# Shaping a nanobody against a DUF4810 protein

The surface this nanobody covers is a mostly helical face of a DUF4810 domain-containing protein from uncultured Duncaniella sp. The target sequence may be just one domain of that protein.

Target: MKHLTTKIVAVSCLVFLTASCMPTTKTLYSWGDYEKASYEYTKDPSDKNTQKLHKCFDQMESKQKGTRKTVPPGICAEKAYLLVKQGKTDEALAMLDKEIKLYPESKPFIEKIKKQITQ

Starting nanobody: QVQLVESGGGLVQPGGSLRLSCVDSRSISGFQLMNWYRQAPGKERELVAALLGIILKAYADSVKGRFTISRDNAKNTVYLQMRDLKPEDTAVYYCNLFDPVLGVFGPWGQGTQVTVSS

On the target, the site includes helical residues such as Y34, E78, Y81, F109 and I113, along with the loop residues W31, P73, G74 and Y103. Numbering runs sequentially along each chain, with no antibody scheme.

All the structures and binding effects here are computed, and none is measured. Each candidate mutates the binder and is compared with the working design, the best so far. The starting nanobody has no reliable pose, so its residues begin without known partners.

## CDR2 and the loops beside it

What do I55→T in CDR2 and L102→N and F105→H in CDR3 do?

Prediction: The modelled interface deteriorates. Three greasy side chains become more polar, but the pose stays uncertain, so no contact explains the loss.

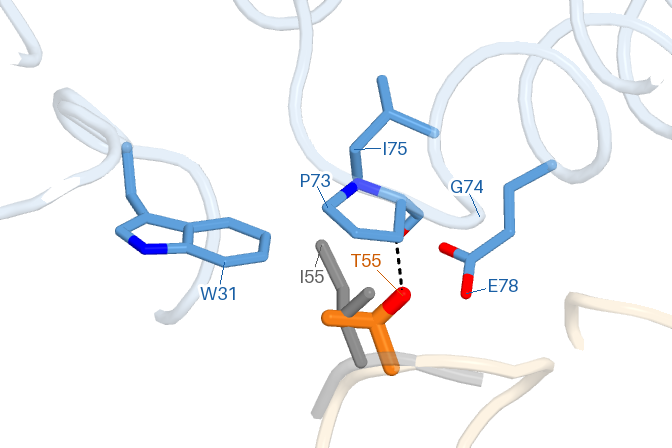
I55→T near target W31, P73 and E78, with the old binder laid onto the new pose, the old side chain gray, the new one orange and target residues blue. In every panel, a dashed line is a polar contact in that particular model; the discussion ignores those that don't recur across predictions.

How do L52→Y and L56→H fare, replacing two CDR2 leucines that have no assigned partners?

Prediction: The pair is expected to reduce affinity. Rings are less adaptable than leucine, though without a dependable pose a poor fit is only a guess.

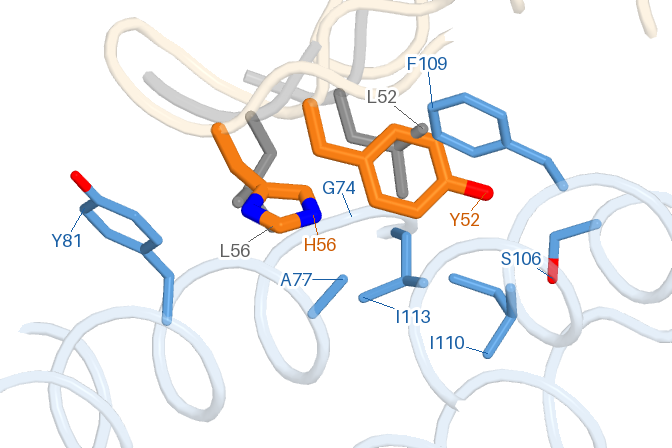
L52→Y and L56→H with target G74, Y81, F109 and I113.

What about G53→S, I54→Y and L56→A, all in the same unplaced loop?

Prediction: The predicted effect is negative. Bulk moves from position 56 to 53 and 54, and no trustworthy contacts emerge to show which change matters.

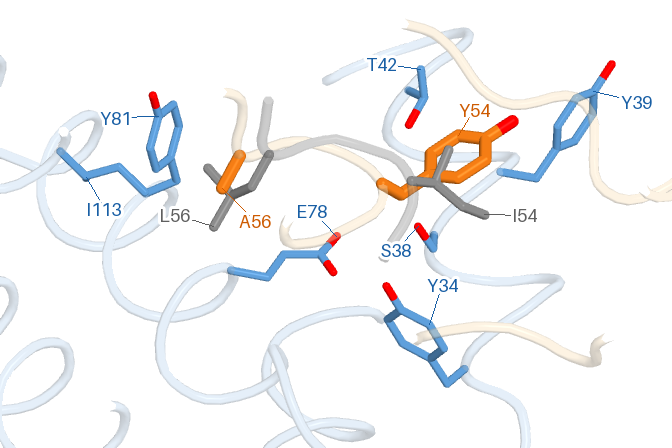
I54→Y and L56→A with target Y34, S38, E78 and Y81.

What happens with G53→N, I54→K and K57→N, which move a positive charge along CDR2?

Prediction: The modelled interface is about level. The binder still has no settled position, and the starting sequence remains the working design.

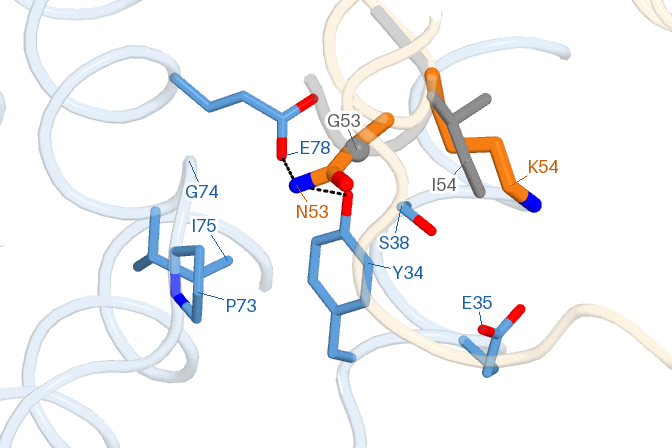
I54→K and G53→N with target Y34, E35, G74 and E78.

How does the binder take Q32→I in CDR1 with L52→E and K57→M in CDR2?

Prediction: Affinity is expected to fall. Glutamate would be costly to bury at 52, but the pose is too uncertain to test that idea.

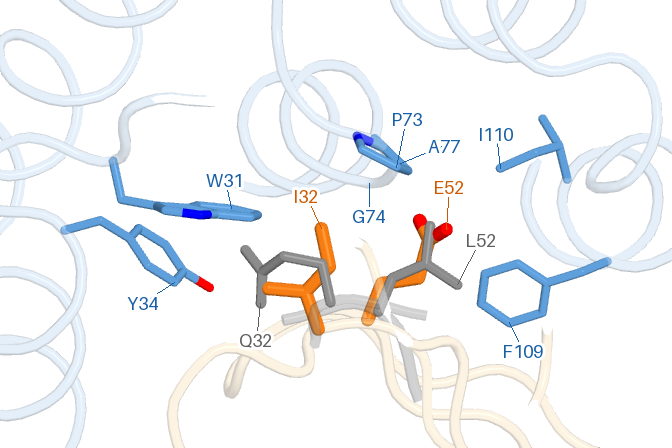
L52→E and Q32→I with target W31, P73, G74 and F109.

And S29→R in CDR1, together with I54→V and L56→R in CDR2?

Prediction: The effect is predicted to be negative. The arginines add two positive charges, and neither gains a partner that can be trusted.

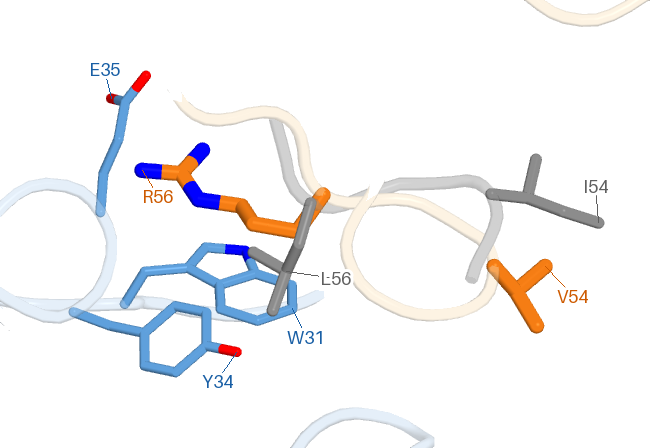
L56→R and I54→V near target W31, Y34 and E35, with the old binder laid onto the new pose.

## Binder positions 52, 55 and 56

What follows from L56→D and L102→D, which put acids in place of leucines in CDR2 and CDR3?

Prediction: The modelled interface worsens, again with no clear pose. Both signs of charge at 56 have now accompanied a loss, so removing leucine may matter more than the sign.

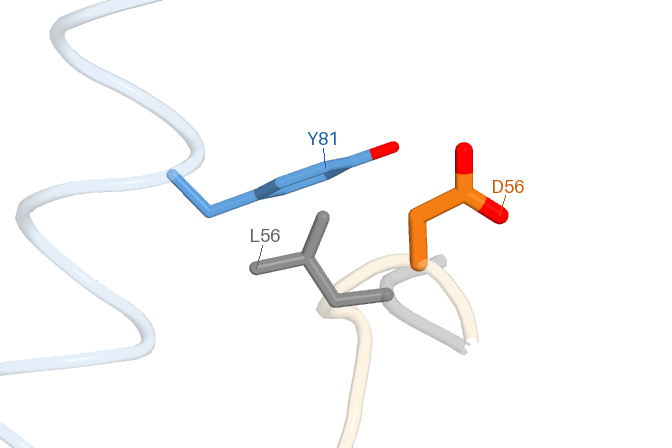
L56→D near target Y81, with the old binder laid onto the new pose.

How do L52→T and Y59→K play out on either side of the CDR2 tip?

Prediction: They are expected to lower affinity. Both give up hydrophobic surface, but the placement remains too doubtful to supply a reason.

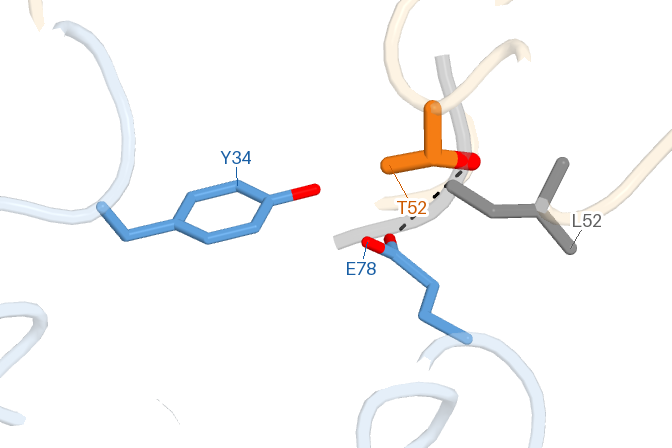
L52→T near target Y34 and E78, with the old binder laid onto the new pose.

What comes of L33→I in CDR1 and L56→W in CDR2?

Prediction: Little change is expected, the pose stays unresolved, and the pair is not kept. Unlike the earlier substitutions at 56, tryptophan is large and hydrophobic, which may be why it is tolerated.

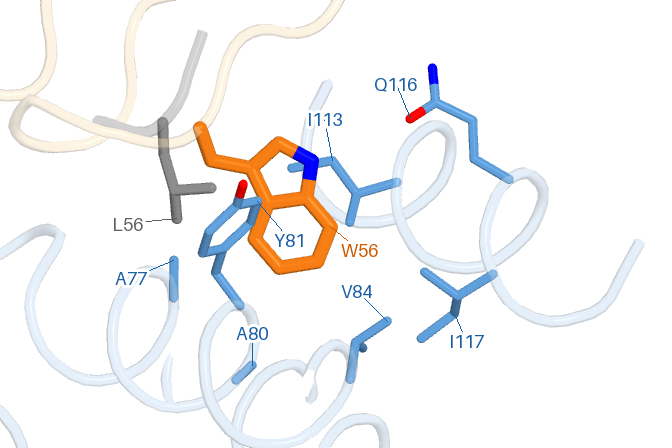
L56→W with target A77, Y81, I113 and Q116.

What if L52→N and L56→K place an amide and an amine in CDR2?

Prediction: The modelled interface deteriorates. No firm contacts account for it, although every candidate replacing L52 so far has lost ground.

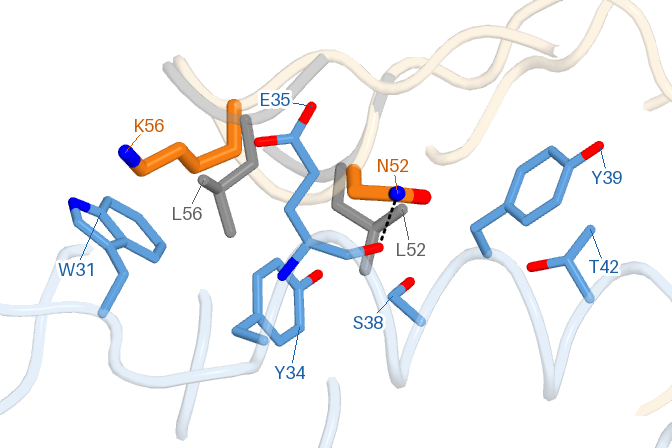
L52→N and L56→K near target W31, Y34 and S38, with the old binder laid onto the new pose.

Where do L33→K in CDR1 and I55→V in CDR2 lead?

Prediction: The predicted effect is negative. Adding a charge is more drastic than trimming a methyl group, but with the binder still unplaced, neither can be blamed.

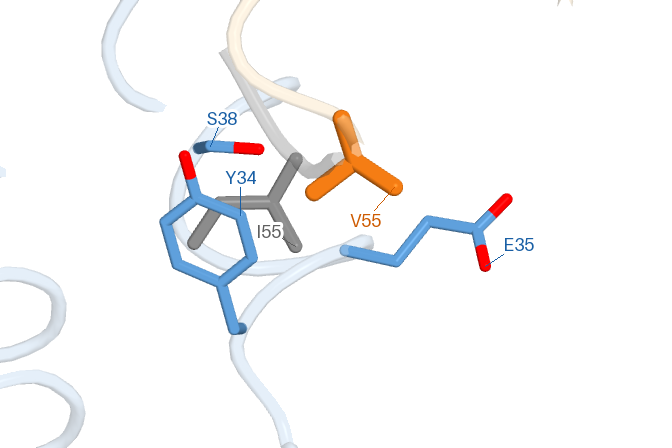
I55→V near target Y34, E35 and S38, with the old binder laid onto the new pose.

What do I55→H in CDR2 and P100→Y in CDR3 bring?

Prediction: Predicted affinity is roughly unchanged. The two aromatic rings do not settle the pose, and neither is carried forward.

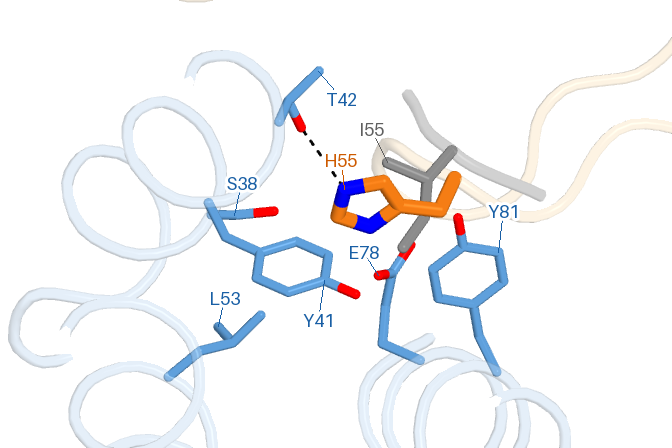
I55→H with target S38, Y41, E78 and Y81.

## Both sides of CDR2, with CDR1 and CDR3

How does a candidate with Q32→E, L56→R and F98→W, one in each unplaced CDR, compare?

Prediction: It is expected to reduce affinity, like the earlier candidate with arginine at 56. There are still no reliable contacts to say why.

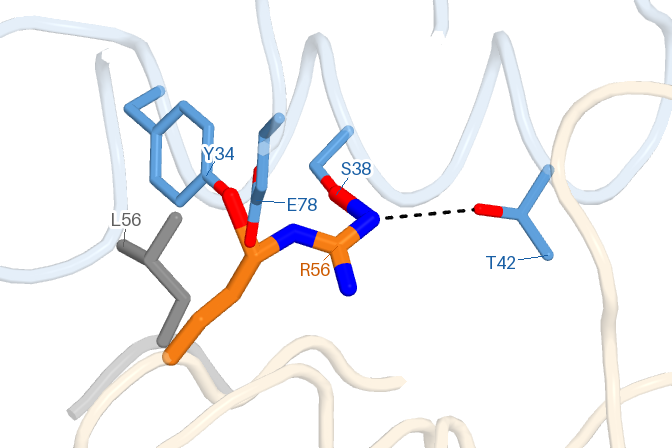
L56→R near target Y34, S38 and E78, with the old binder laid onto the new pose.

What happens when G53→L and A58→L enlarge two small CDR2 residues with no assigned partners?

Prediction: The modelled interface improves greatly, and this becomes the working design. A well-defined pose appears. Binder L53 rests against target W31, Y34, G74, I75 and E78, while binder L58 meets target F109, K112, I113 and Q116.

The leucines probably anchor the loop at two separate patches that glycine and alanine are too small to fill. Even lysine and glutamate offer nonpolar stems for such packing. Because the mutations arrive together, the credit is shared.

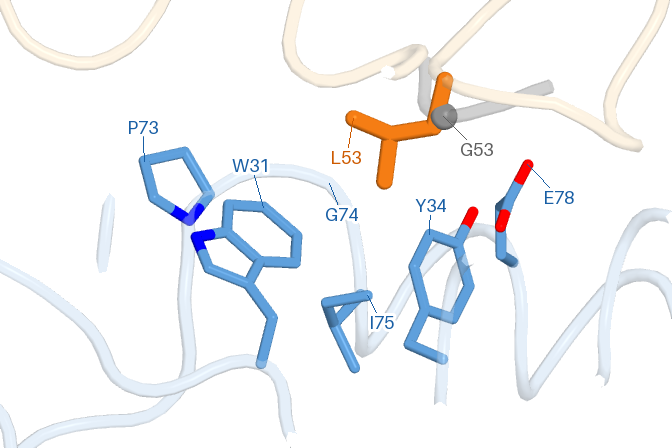
G53→L with target W31, Y34, G74, I75 and E78.

What about A50→G in CDR2 and V101→P in CDR3? Binder A50 lies against target F109, and V101 only grazes target R68, P73 and E105.

Prediction: The modelled interface holds about steady, so the working design stays. G50 has no lasting contact, P101 sits against target P73, and binder F31 picks up target Y34. The loss of alanine's methyl group may offset those gains.

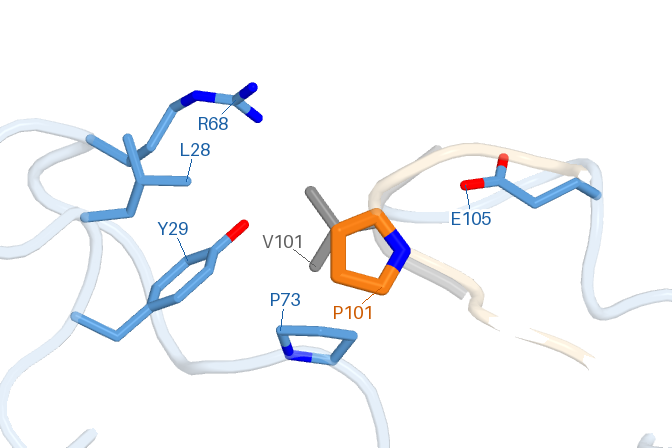
V101→P with target R68, P73 and E105.

How do F31→T in CDR1 and L58→V in CDR2 fare? Binder F31 just brushes target W31, whereas L58 spans target F109, K112, I113 and Q116.

Prediction: The predicted effect is negative. T31 packs against target W31, but V58 keeps only I113. Valine is a carbon shorter and branches close to the backbone, so lost reach is the likely cause, although T31 may contribute.

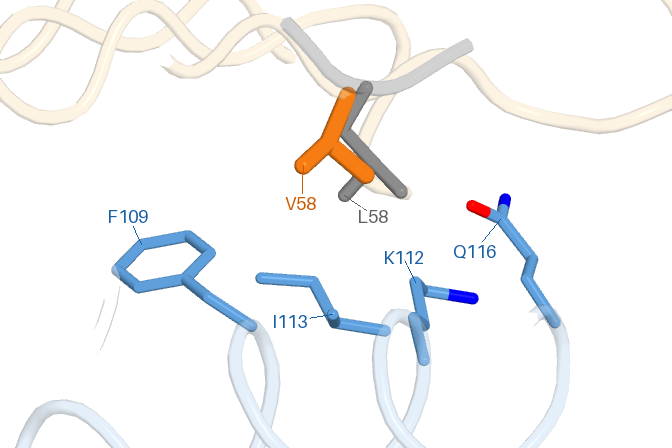
L58→V with target F109, K112, I113 and Q116.

## The loops facing target W31, Y34 and F109

What do G30→R and L33→V do in CDR1? Binder G30 has no persistent partner, and L33 leans on target F109.

Prediction: The pair is expected to enhance affinity, and both join the working design. R30 lies against target W31, a pairing that suits arginine's flat charged group and an aromatic ring. V33 retains F109.

CDR3 gains as well: binder P100 packs against target S106 and forms a backbone-to-backbone hydrogen bond with it, and V101 reaches target Y103. The smaller valine may let CDR3 settle closer, though the two mutations cannot be separated.

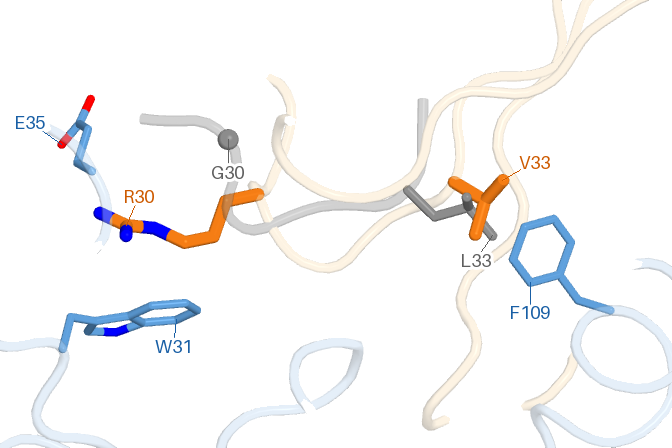
L33→V and G30→R with target W31, E35 and F109.

What results from L52→Y and L53→V in CDR2? Binder L52 touches target G74 and F109, and binder L53 touches target W31, G74, I75 and E78.

Prediction: The modelled interface deteriorates, and the leucines stay. Y52 adds target I110, while V53 loses I75 and gains Y34. Binder N35 and L47 pick up target F109, and F98 picks up E105. However, binder P100 loses both its packing and its hydrogen bond with target S106, and V101 leaves target P73.

Tyrosine's bulk or valine's shorter reach may shift the binder enough to loosen CDR3. The new contacts apparently do not make up for those lost.

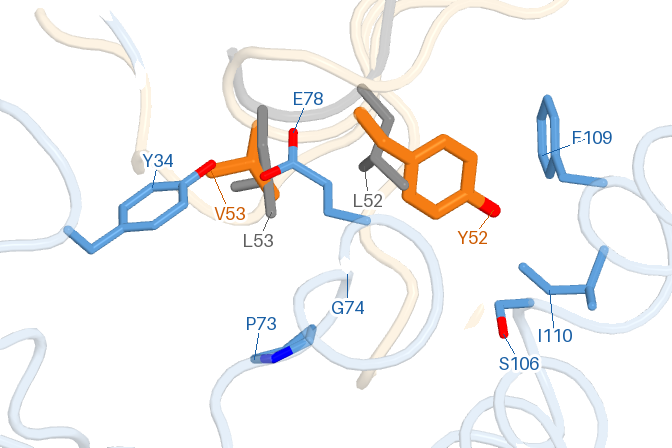
L53→V and L52→Y with target Y34, G74, E78 and F109.

What about I54→S and K57→T in CDR2 with P100→L in CDR3? Binder I54 packs against target Y34, E35, S38 and Y39, and its backbone hydrogen bonds to E78. K57 hardly reaches target Y81, and P100 holds target S106.

Prediction: The predicted effect is positive, and all three are kept. S54 gives up isoleucine's packing but preserves the backbone bond to target E78, and bonds to Y34 through both backbone and side chain. T57 hydrogen bonds to target Y81. L100 keeps the S106 contacts and adds target P73 and F109, while binder I55 loses target S38.

Short hydroxyl side chains seem to suit these tyrosines, and leucine extends hydrophobic coverage beyond proline's reach. No single mutation can claim the gain.

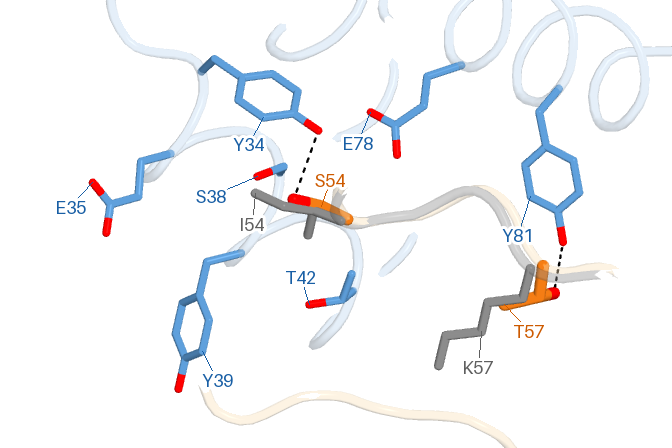
I54→S and K57→T with target Y34, S38, E78 and Y81.

## The whole interface

That candidate is the best overall, with a confidently modelled interface and a large predicted improvement over the start. It carries G30→R, L33→V, G53→L, I54→S, K57→T, A58→L and P100→L.

Final nanobody: QVQLVESGGGLVQPGGSLRLSCVDSRSISRFQVMNWYRQAPGKERELVAALLLSILTLYADSVKGRFTISRDNAKNTVYLQMRDLKPEDTAVYYCNLFDLVLGVFGPWGQGTQVTVSS

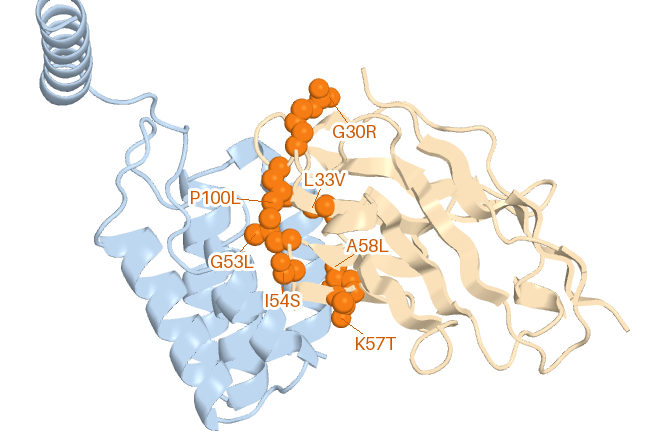
The final complex, with the target pale blue, the binder pale orange and side chains that differ from the start as orange spheres.

For this target, the predictions favor a largely hydrophobic CDR2. Leucine at binder 53 covers target G74, I75 and E78, and leucine at 58 covers target F109, K112, I113 and Q116. Target F109 is a hub, also met by binder V33, A50, L52 and L100. Binder I55 packs against target Y41, L53, E78 and Y81, and binder L56 against target A77, E78, Y81 and I113.

Polar contacts are favored at specific places. The backbone of binder 54 to 56 hydrogen bonds to target E78, while serine at 54 and threonine at 57 pair with target Y34 and Y81. In CDR3, leucine at 100 combines packing with a backbone bond to target S106, and V101 covers target P73 and Y103. Binder R30 arrives with a predicted gain but has no steady contact in the final model, so its role is less certain.

The predictions discourage shortening binder 53 or 58 to valine, putting tyrosine or polar residues at 52, and placing a charge at 56. Each warning comes from combined mutations, and the evidence at 52 and 56 comes mostly or wholly from uncertain poses. The best-supported pattern is aliphatic side chains long enough to reach both hydrophobic patches, with small hydroxyl groups beside the target's tyrosines.